Side-chain changes in a minibinder against a Psychroflexus protein

The target is a protein from Psychroflexus annotated as a viral A-type inclusion protein, and the sequence used may represent one domain of it.

Target sequence: MKFILKSILIGMVFISFSCQKEEESAEAKAFDAQMKQTIQIHDDVMPQMSKINNLITELESEKEELESLEEVNTQLVGEHAAAIADLQKAHDIMMAWMKSFSSSFSRTEINTGLQAKDKDSIKAKVELLEMQYNSAEEMKAAINFSIENAQKVLAKQSL

Starting binder sequence: QNADDLARELGRAMFMRYFALMEALKENEGDDDEEFEELADEAEKMFEKMMKTMQKIIKALDKQQ

The predicted pose of the binder on its target:
Amino acid sequence: MKFILKSILIGMVFISFSCQKEEESAEAKAFDAQMKQTIQIHDDVMPQMSKINNLITELESEKEELESLEEVNTQLVGEHAAAIADLQKAHDIMMAWMKSFSSSFSRTEINTGLQAKDKDSIKAKVELLEMQYNSAEEMKAAINFSIENAQKVLAKQSL
Amino acid sequence: QNADDLARELGRAMFMRYFALMEALKENEGDDDEEFEELADEAEKMFEKMMKTMQKIIKALDKQQ
């Protein structure tokens, strides 16, 4: 019985070491994959971001024309104003996200990968990246909505 | 499509430059509060200008299609 117990303890130590090594490697690979996905969301939103200033200019011009009419459609003026405000907010959301992201990670973590070596630091970095990924998806949704709404408002006037 | 690809590429390049600048500012945080604030403000203004320039370039490319 004493020899069996010693063999079990030795085997448990080896199993634990092997599991810990594989877990650390798997976490590093997952971190790199999610980092790439998070930055890809930013990149994929950029075509939409490129439209914002032009849409604001068009909405402001149409709003001014509507306000100059003898009979002012206050609902349509309000819709133009709200669309402009949403586009400004969409711009601010991207700026805020980039500031938050750049304060959370290093260029080494982006280019080379997870640098933390202890379990608590690894977990903290993985959780932080999950938060930034979710924030990027929310940012993408907000930006796309603001642009689609602005285009819809402009289409009402052009028709 | 060409305009979309250019927006992705320019957007990524602008982000990486903003990132590098903010990382350099973070390394110097607390040395001189006035200088840090001026540099951070300049970084944000430069990025705003680059975004506006990108939007103008993309608009011009869309007209060529």

The site is mostly helical and combines two stretches of the target. One runs from Ile39 to Asn54 and includes the acidic pair Asp43 and Asp44. The other runs from His91 to Ile110, is rich in methionine and aromatic residues, and includes a short loop at Phe105 and Ser106. The binder has 65 residues and meets the site with two helices.

All structures and outcomes described here come from computation, and none reflects a measured affinity. Each variant is made from, and compared with, the baseline, meaning the best design up to that point.

Variant 1. The change is phenylalanine 47 to methionine in the binder's second helix, where the ring packs against target Met95 and Met98. Predicted affinity rises, and the variant becomes the baseline. Met47 rests on target Met98. Elsewhere, binder Ala7 gains contact with target Met46, and binder Tyr18 shifts from target Met98 to Ser102. A flexible hydrophobic chain may fit this methionine-rich surface more easily than a rigid ring.

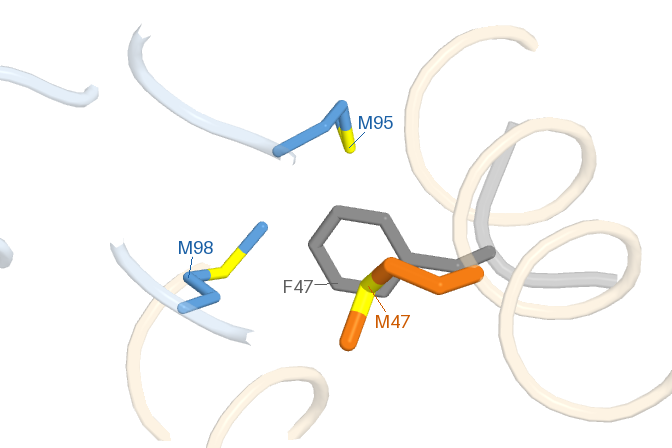
Phenylalanine 47 to methionine beside target Met95 and Met98, with the old side chain in gray, the new one in orange and target residues in blue. In every panel, a dashed line is a polar contact in that particular model; the description keeps to bonds found in a majority of the models.

Variant 2. The changes are arginine 8 to methionine and glutamate 48 to phenylalanine. In the first helix, Arg8 forms a salt bridge with target Asp44 and lies against Pro47. In the second, Glu48 hydrogen-bonds to target His91 and touches Met95. Computed binding goes down sharply. Met8 lies against target Asp43, and Phe48 touches His91 without the hydrogen bond. Both changes remove a polar interaction, and either loss could contribute.

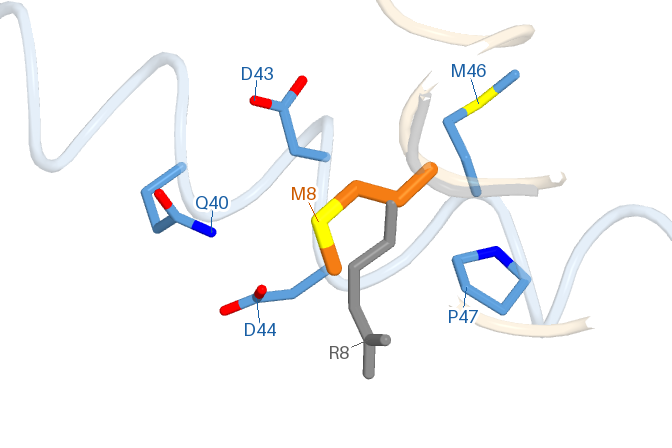
Arginine 8 to methionine near target Asp43, Asp44 and Pro47.

Variant 3. This variant combines phenylalanine 15 to valine with glutamate 48 to arginine. Phe15, in the first helix, sits among target His42, Trp97, Met98 and Phe101, while Glu48 bonds to target His91. The pair is predicted to be strongly deleterious. The complex cannot be modelled with confidence, so no new contacts can be assigned. Valine is probably too small to fill the space left by the ring, and arginine reverses the charge beside His91.

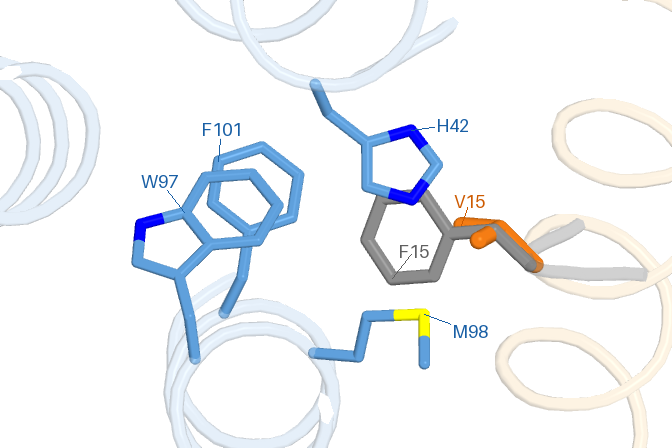
Phenylalanine 15 to valine with target His42, Trp97, Met98 and Phe101.

Variant 4. Arginine 8 to methionine is paired with methionine 22 to tyrosine. Arg8 holds the salt bridge to target Asp44, whereas Met22, further along the first helix, only grazes target Ser102. Predicted affinity falls. Met8 touches target Asp43 and Pro47, and Tyr22 reaches target Lys99 and Ser103. The salt bridge disappears, as does a hydrogen bond from binder Lys59 to target Asn54. The added packing apparently does not compensate, although neither change is isolated.

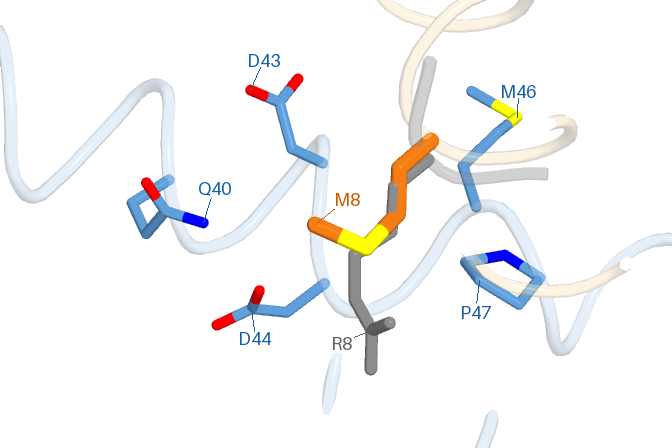
Arginine 8 to methionine alongside target Gln40, Asp43, Asp44 and Pro47.

Variant 5. The first helix receives arginine 12 to histidine and arginine 17 to asparagine. Arg12 lies against target Ile39 and forms a salt bridge with Asp43, while Arg17 has no persistent target contact. Computed binding goes up, and both changes enter the baseline. His12 hydrogen-bonds to target Asp43, and Asn17 also makes no lasting contact. Binder Met16 now packs against target Ile39, and binder Met22 against target Ser102. The shorter histidine may satisfy Asp43 while leaving room for Met16, but an indirect contribution from Asn17 cannot be excluded.

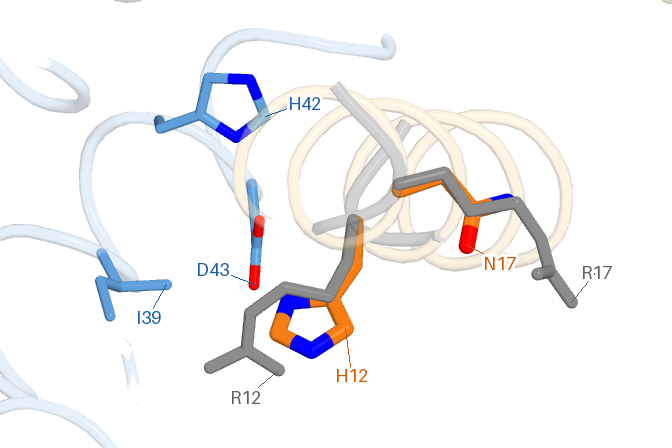
Arginine 12 to histidine and arginine 17 to asparagine, shown with target Ile39, His42 and Asp43.

Variant 6. The changes are alanine 7 to leucine and methionine 22 to serine. Ala7, early in the first helix, sits against target Met46 and Pro47, and Met22 against target Ser102. Predicted affinity falls steeply. Both new residues keep these partners, but contacts are lost between binder Met16 and target Ile39, binder Phe19 and target Ser106, and binder Met47 and target Met98. Despite some gains elsewhere, this suggests a less favorable seating of the helices, perhaps from the added bulk of leucine.

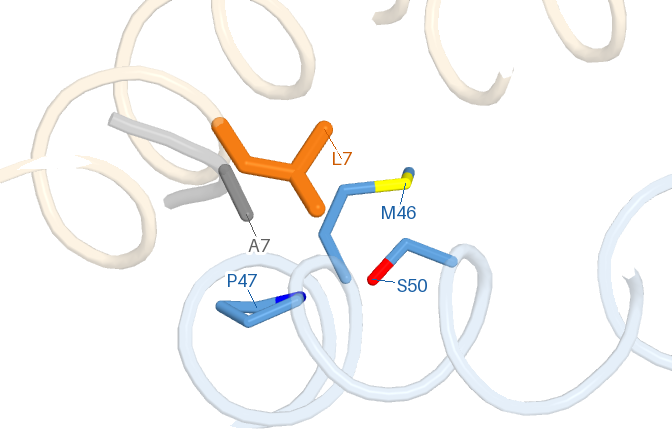
Alanine 7 to leucine beside target Met46, Pro47 and Ser50.

Variant 7. Arginine 8 to isoleucine accompanies glutamate 48 to leucine. Arg8 pairs with target Asp44, and Glu48 bonds to target His91 while lying near the like-charged Asp92. Computed binding goes down by a large margin. Ile8 only brushes target Asp43 and Pro47, and Leu48 packs against target Met95. The salt bridge from binder Glu44 to target Lys99 also breaks. Any relief of repulsion near Asp92 seems outweighed by the lost polar interactions.

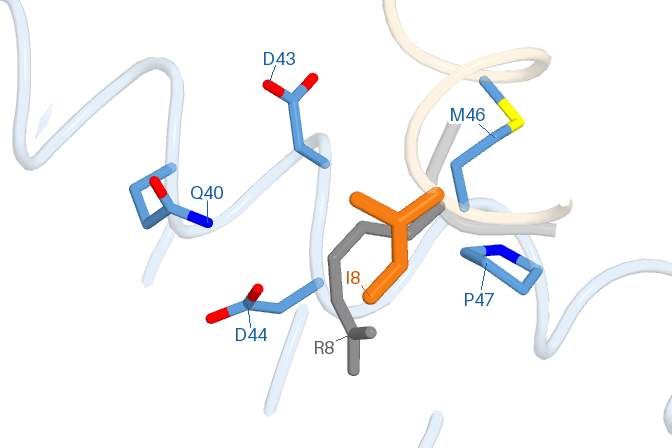
Arginine 8 to isoleucine near target Asp43, Asp44 and Pro47.

Variant 8. The changes are arginine 8 to asparagine and glutamate 48 to tyrosine, at the residues that engage target Asp44 and His91, respectively. Together they are predicted to be highly deleterious. Asn8 hydrogen-bonds to the backbone of target Asp43, and Tyr48 rests on His91 without bonding to it. These uncharged polar groups appear not to substitute for the original pair.

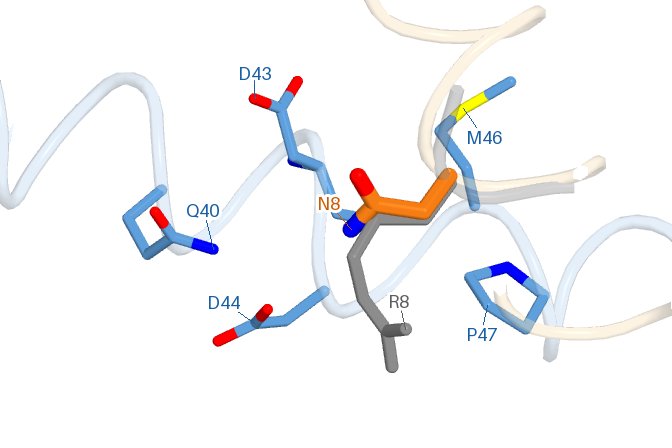
Arginine 8 to asparagine with target Gln40, Asp43, Asp44 and Pro47.

Variant 9. The single change is lysine 52 to alanine, at a second-helix position with no sustained target contact. It is predicted to be neutral, and the baseline keeps lysine. Ala52 makes only marginal contact with target Asn53, consistent with a peripheral position that contributes little.

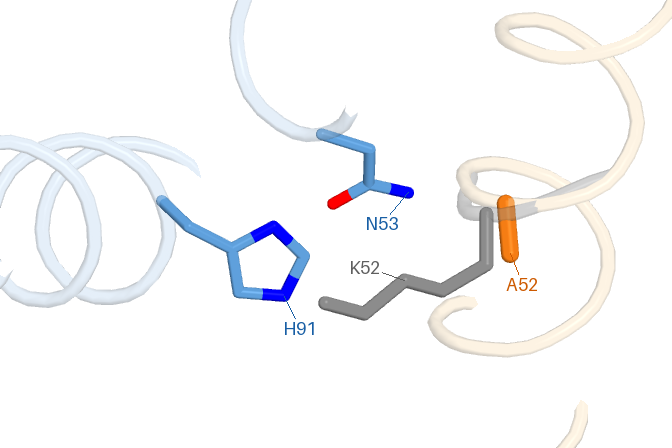
Lysine 52 to alanine, shown with target Asn53 and His91.

Variant 10. The second helix receives glutamate 44 to methionine and glutamate 48 to aspartate. Glu44 forms a salt bridge with target Lys99, and Glu48 bonds to target His91. Predicted affinity is essentially unchanged, and neither change is retained. Met44 packs against target Met95 and Lys99, perhaps making up for the lost bridge. Asp48 preserves the hydrogen bond to His91. Since the earlier replacements at position 48 all discard the carboxylate and accompany large predicted losses, this acidic group probably matters more than the side chain's length.

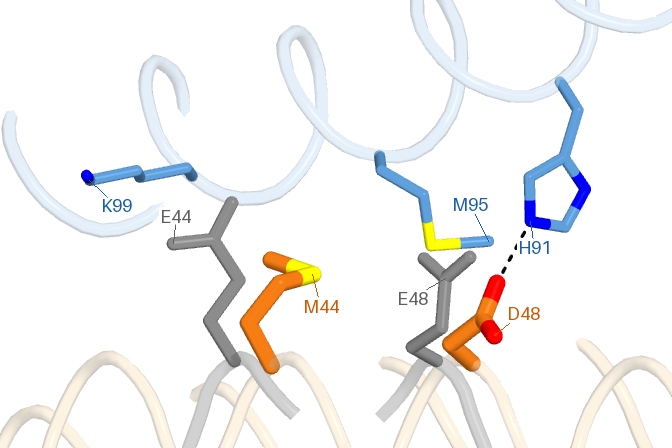
Glutamate 48 to aspartate and glutamate 44 to methionine beside target His91, Met95 and Lys99.

Variant 11. Aspartate 4 to lysine is combined with isoleucine 58 to leucine. Near the binder's two ends, Asp4 touches target Pro47 and Ile58 touches target Ser50. Computed binding goes down greatly. Both new side chains nearly lose these partners, and binder Met16 leaves target Ile39. Looser packing may contribute, as may the loss of an acid that suits the start of a helix, but the contacts alone do not explain so large an effect.

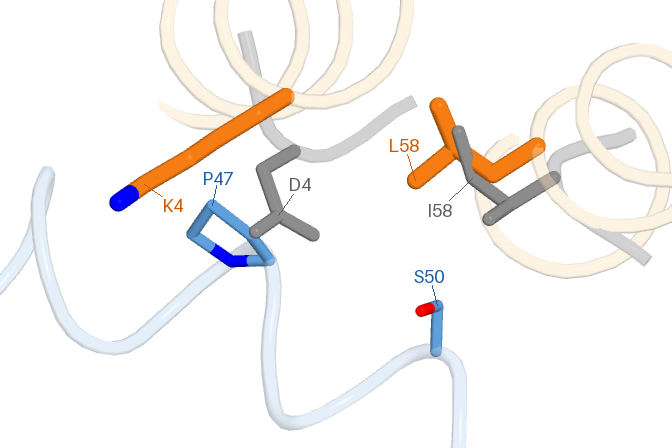
Isoleucine 58 to leucine and aspartate 4 to lysine near target Pro47 and Ser50.

Variant 12. The changes are aspartate 4 to valine and phenylalanine 15 to tyrosine. Asp4 lies on target Pro47, and Phe15 occupies the pocket formed by target His42, Trp97, Met98 and Phe101. Predicted affinity falls sharply. The binder adopts a different pose, with Val4 making no stable contact and Tyr15 lying against target Met46 and Met49 and hydrogen-bonding to His91. The largely nonpolar pocket may not accommodate the added hydroxyl, though Val4 could share responsibility.

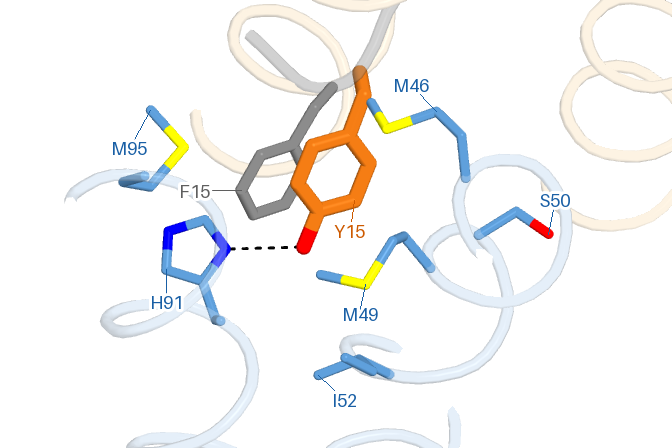
Phenylalanine 15 to tyrosine near target Met46, Met49 and His91, with the old binder superimposed on the new pose.

Variant 13. This variant carries arginine 8 to valine and lysine 59 to arginine. Arg8 bridges to target Asp44, and Lys59, late in the second helix, hydrogen-bonds to target Asn54. Computed binding stays about level, and the baseline stands. Val8 packs against target Asp43 and Pro47, while Arg59 keeps the bond to Asn54. The Asp44 salt bridge thus appears dispensable in this combination, which strengthens the case that position 48 accounts for much of the loss in variants 2, 7 and 8.

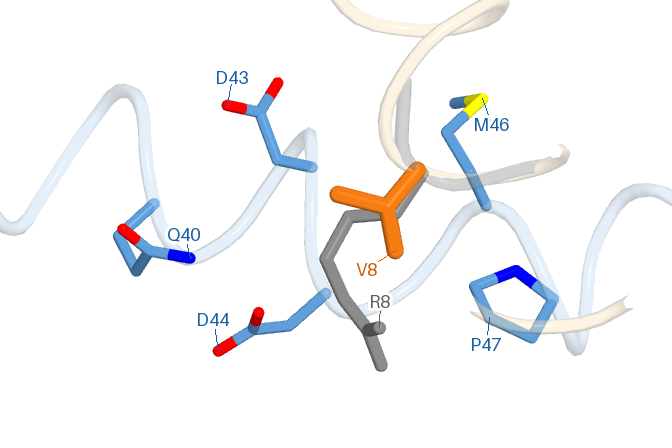
Arginine 8 to valine beside target Asp43, Asp44 and Pro47.

Variant 14. The only change is glycine 11 to alanine, where the first helix lightly touches target His42 and Met46. It is predicted to be deleterious. The new methyl group presses against target Met46 and Pro47, while binder Asp4 loses its contact with target Pro47. Although alanine generally stabilizes helices better than glycine, the two chains probably approach too closely here to admit a side chain without some displacement.

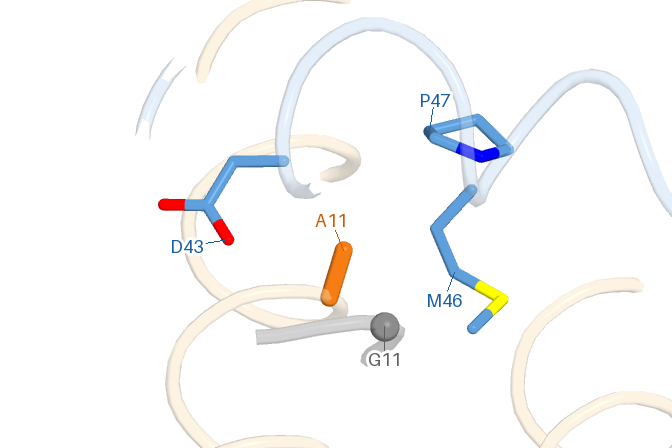
Glycine 11 to alanine facing target Asp43, Met46 and Pro47.

Variant 15. Alanine 7 to leucine is paired with glutamate 44 to aspartate. Ala7 contacts target Met46 and Pro47, and Glu44 both packs against and bridges to target Lys99. Computed binding goes down. Leu7 retains only Pro47, and Asp44 of the binder keeps the salt bridge without the packing. As in variant 6, binder Met16 separates from target Ile39, suggesting that leucine at position 7 displaces the first helix.

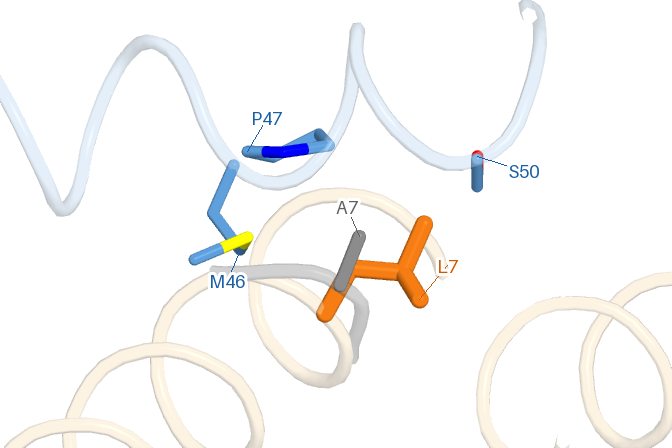
Alanine 7 to leucine near target Met46, Pro47 and Ser50.

Variant 16. The first helix receives phenylalanine 19 to isoleucine and lysine 26 to arginine. Phe19 spreads over target Phe101, Ser102, Phe105, Ser106, Arg107 and Ile110, and Lys26 hydrogen-bonds to the backbone of target Ser102. The pair is predicted to be beneficial and joins the baseline. Ile19 covers just Phe101, Ser102 and Ile110, while Arg26 keeps the backbone bond. A compact side chain may fit better beside the loop, or arginine may bond more favorably. The contacts do not settle the matter.

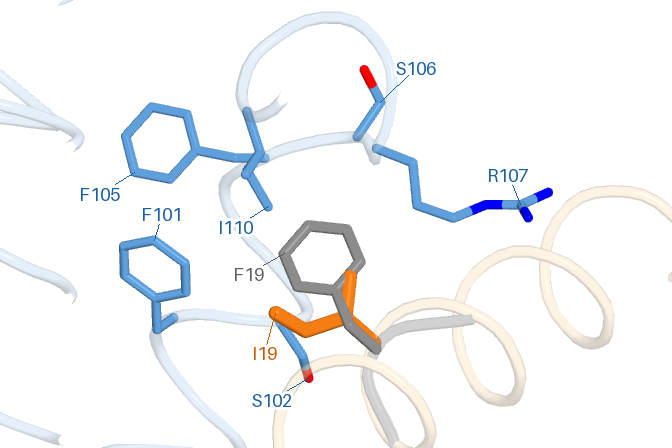
Phenylalanine 19 to isoleucine among target Phe101, Ser102, Phe105, Ser106, Arg107 and Ile110.

Variant 17. The changes are glutamate 44 to glutamine and isoleucine 58 to phenylalanine. Glu44 pairs with target Lys99, and Ile58 lies against target Ser50. Predicted affinity falls. Gln44 merely skims target Met95 and Lys99, and Phe58 stays on Ser50. Glutamine gives up the salt bridge without the packing that methionine supplies in variant 10, which may explain the decline, although the larger residue at position 58 could also be responsible.

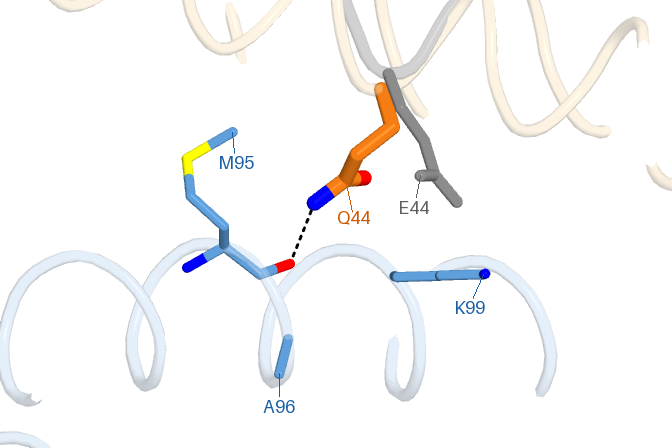
Glutamate 44 to glutamine beside target Met95, Ala96 and Lys99.

The best design is variant 16, which carries His12, Asn17, Ile19, Arg26 and Met47. Its predicted affinity is far above that of the starting binder, and its interface is modelled with confidence.

Final binder sequence: QNADDLARELGHAMFMNYIALMEALRENEGDDDEEFEELADEAEKMMEKMMKTMQKIIKALDKQQ

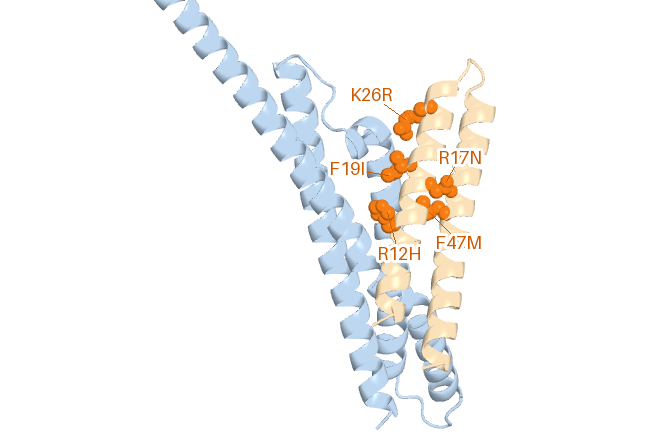
The final complex, with the target in pale blue, the binder in pale orange and the side chains that differ from the start as orange spheres.

For this target, the predictions favor a hydrophobic center. Binder Phe15 fills the pocket at target His42, Trp97, Met98 and Phe101, with binder Ile19 alongside on target Phe101 and Ile110. Binder Met16 covers target Ile39, and binder Met47 and Met51 lie on the target's methionines. Where the first helix passes target Met46 and Pro47, they favor very small residues, glycine at position 11 and alanine at position 7.

Around this center, the predictions favor an acid at binder position 48 for target His91, histidine at 12 for target Asp43, and a basic residue at 26 for the backbone of target Ser102. Position 44 appears to need either glutamate or good packing against target Lys99. Binder Glu23 pairs with target Arg107, and binder Gln55 bonds to the backbone of target Met49 and Asn53, though neither is varied. Position 52 tolerates alanine, and position 8 tolerates valine alongside Arg59.

The predictions argue against added bulk at binder positions 7 and 11, valine or tyrosine at 15, and loss of the acid at 48. Variants replacing binder Asp4, Met22 or Ile58 also lose computed binding. Except for position 11, these cautions rest on paired changes and remain inferences about any single residue.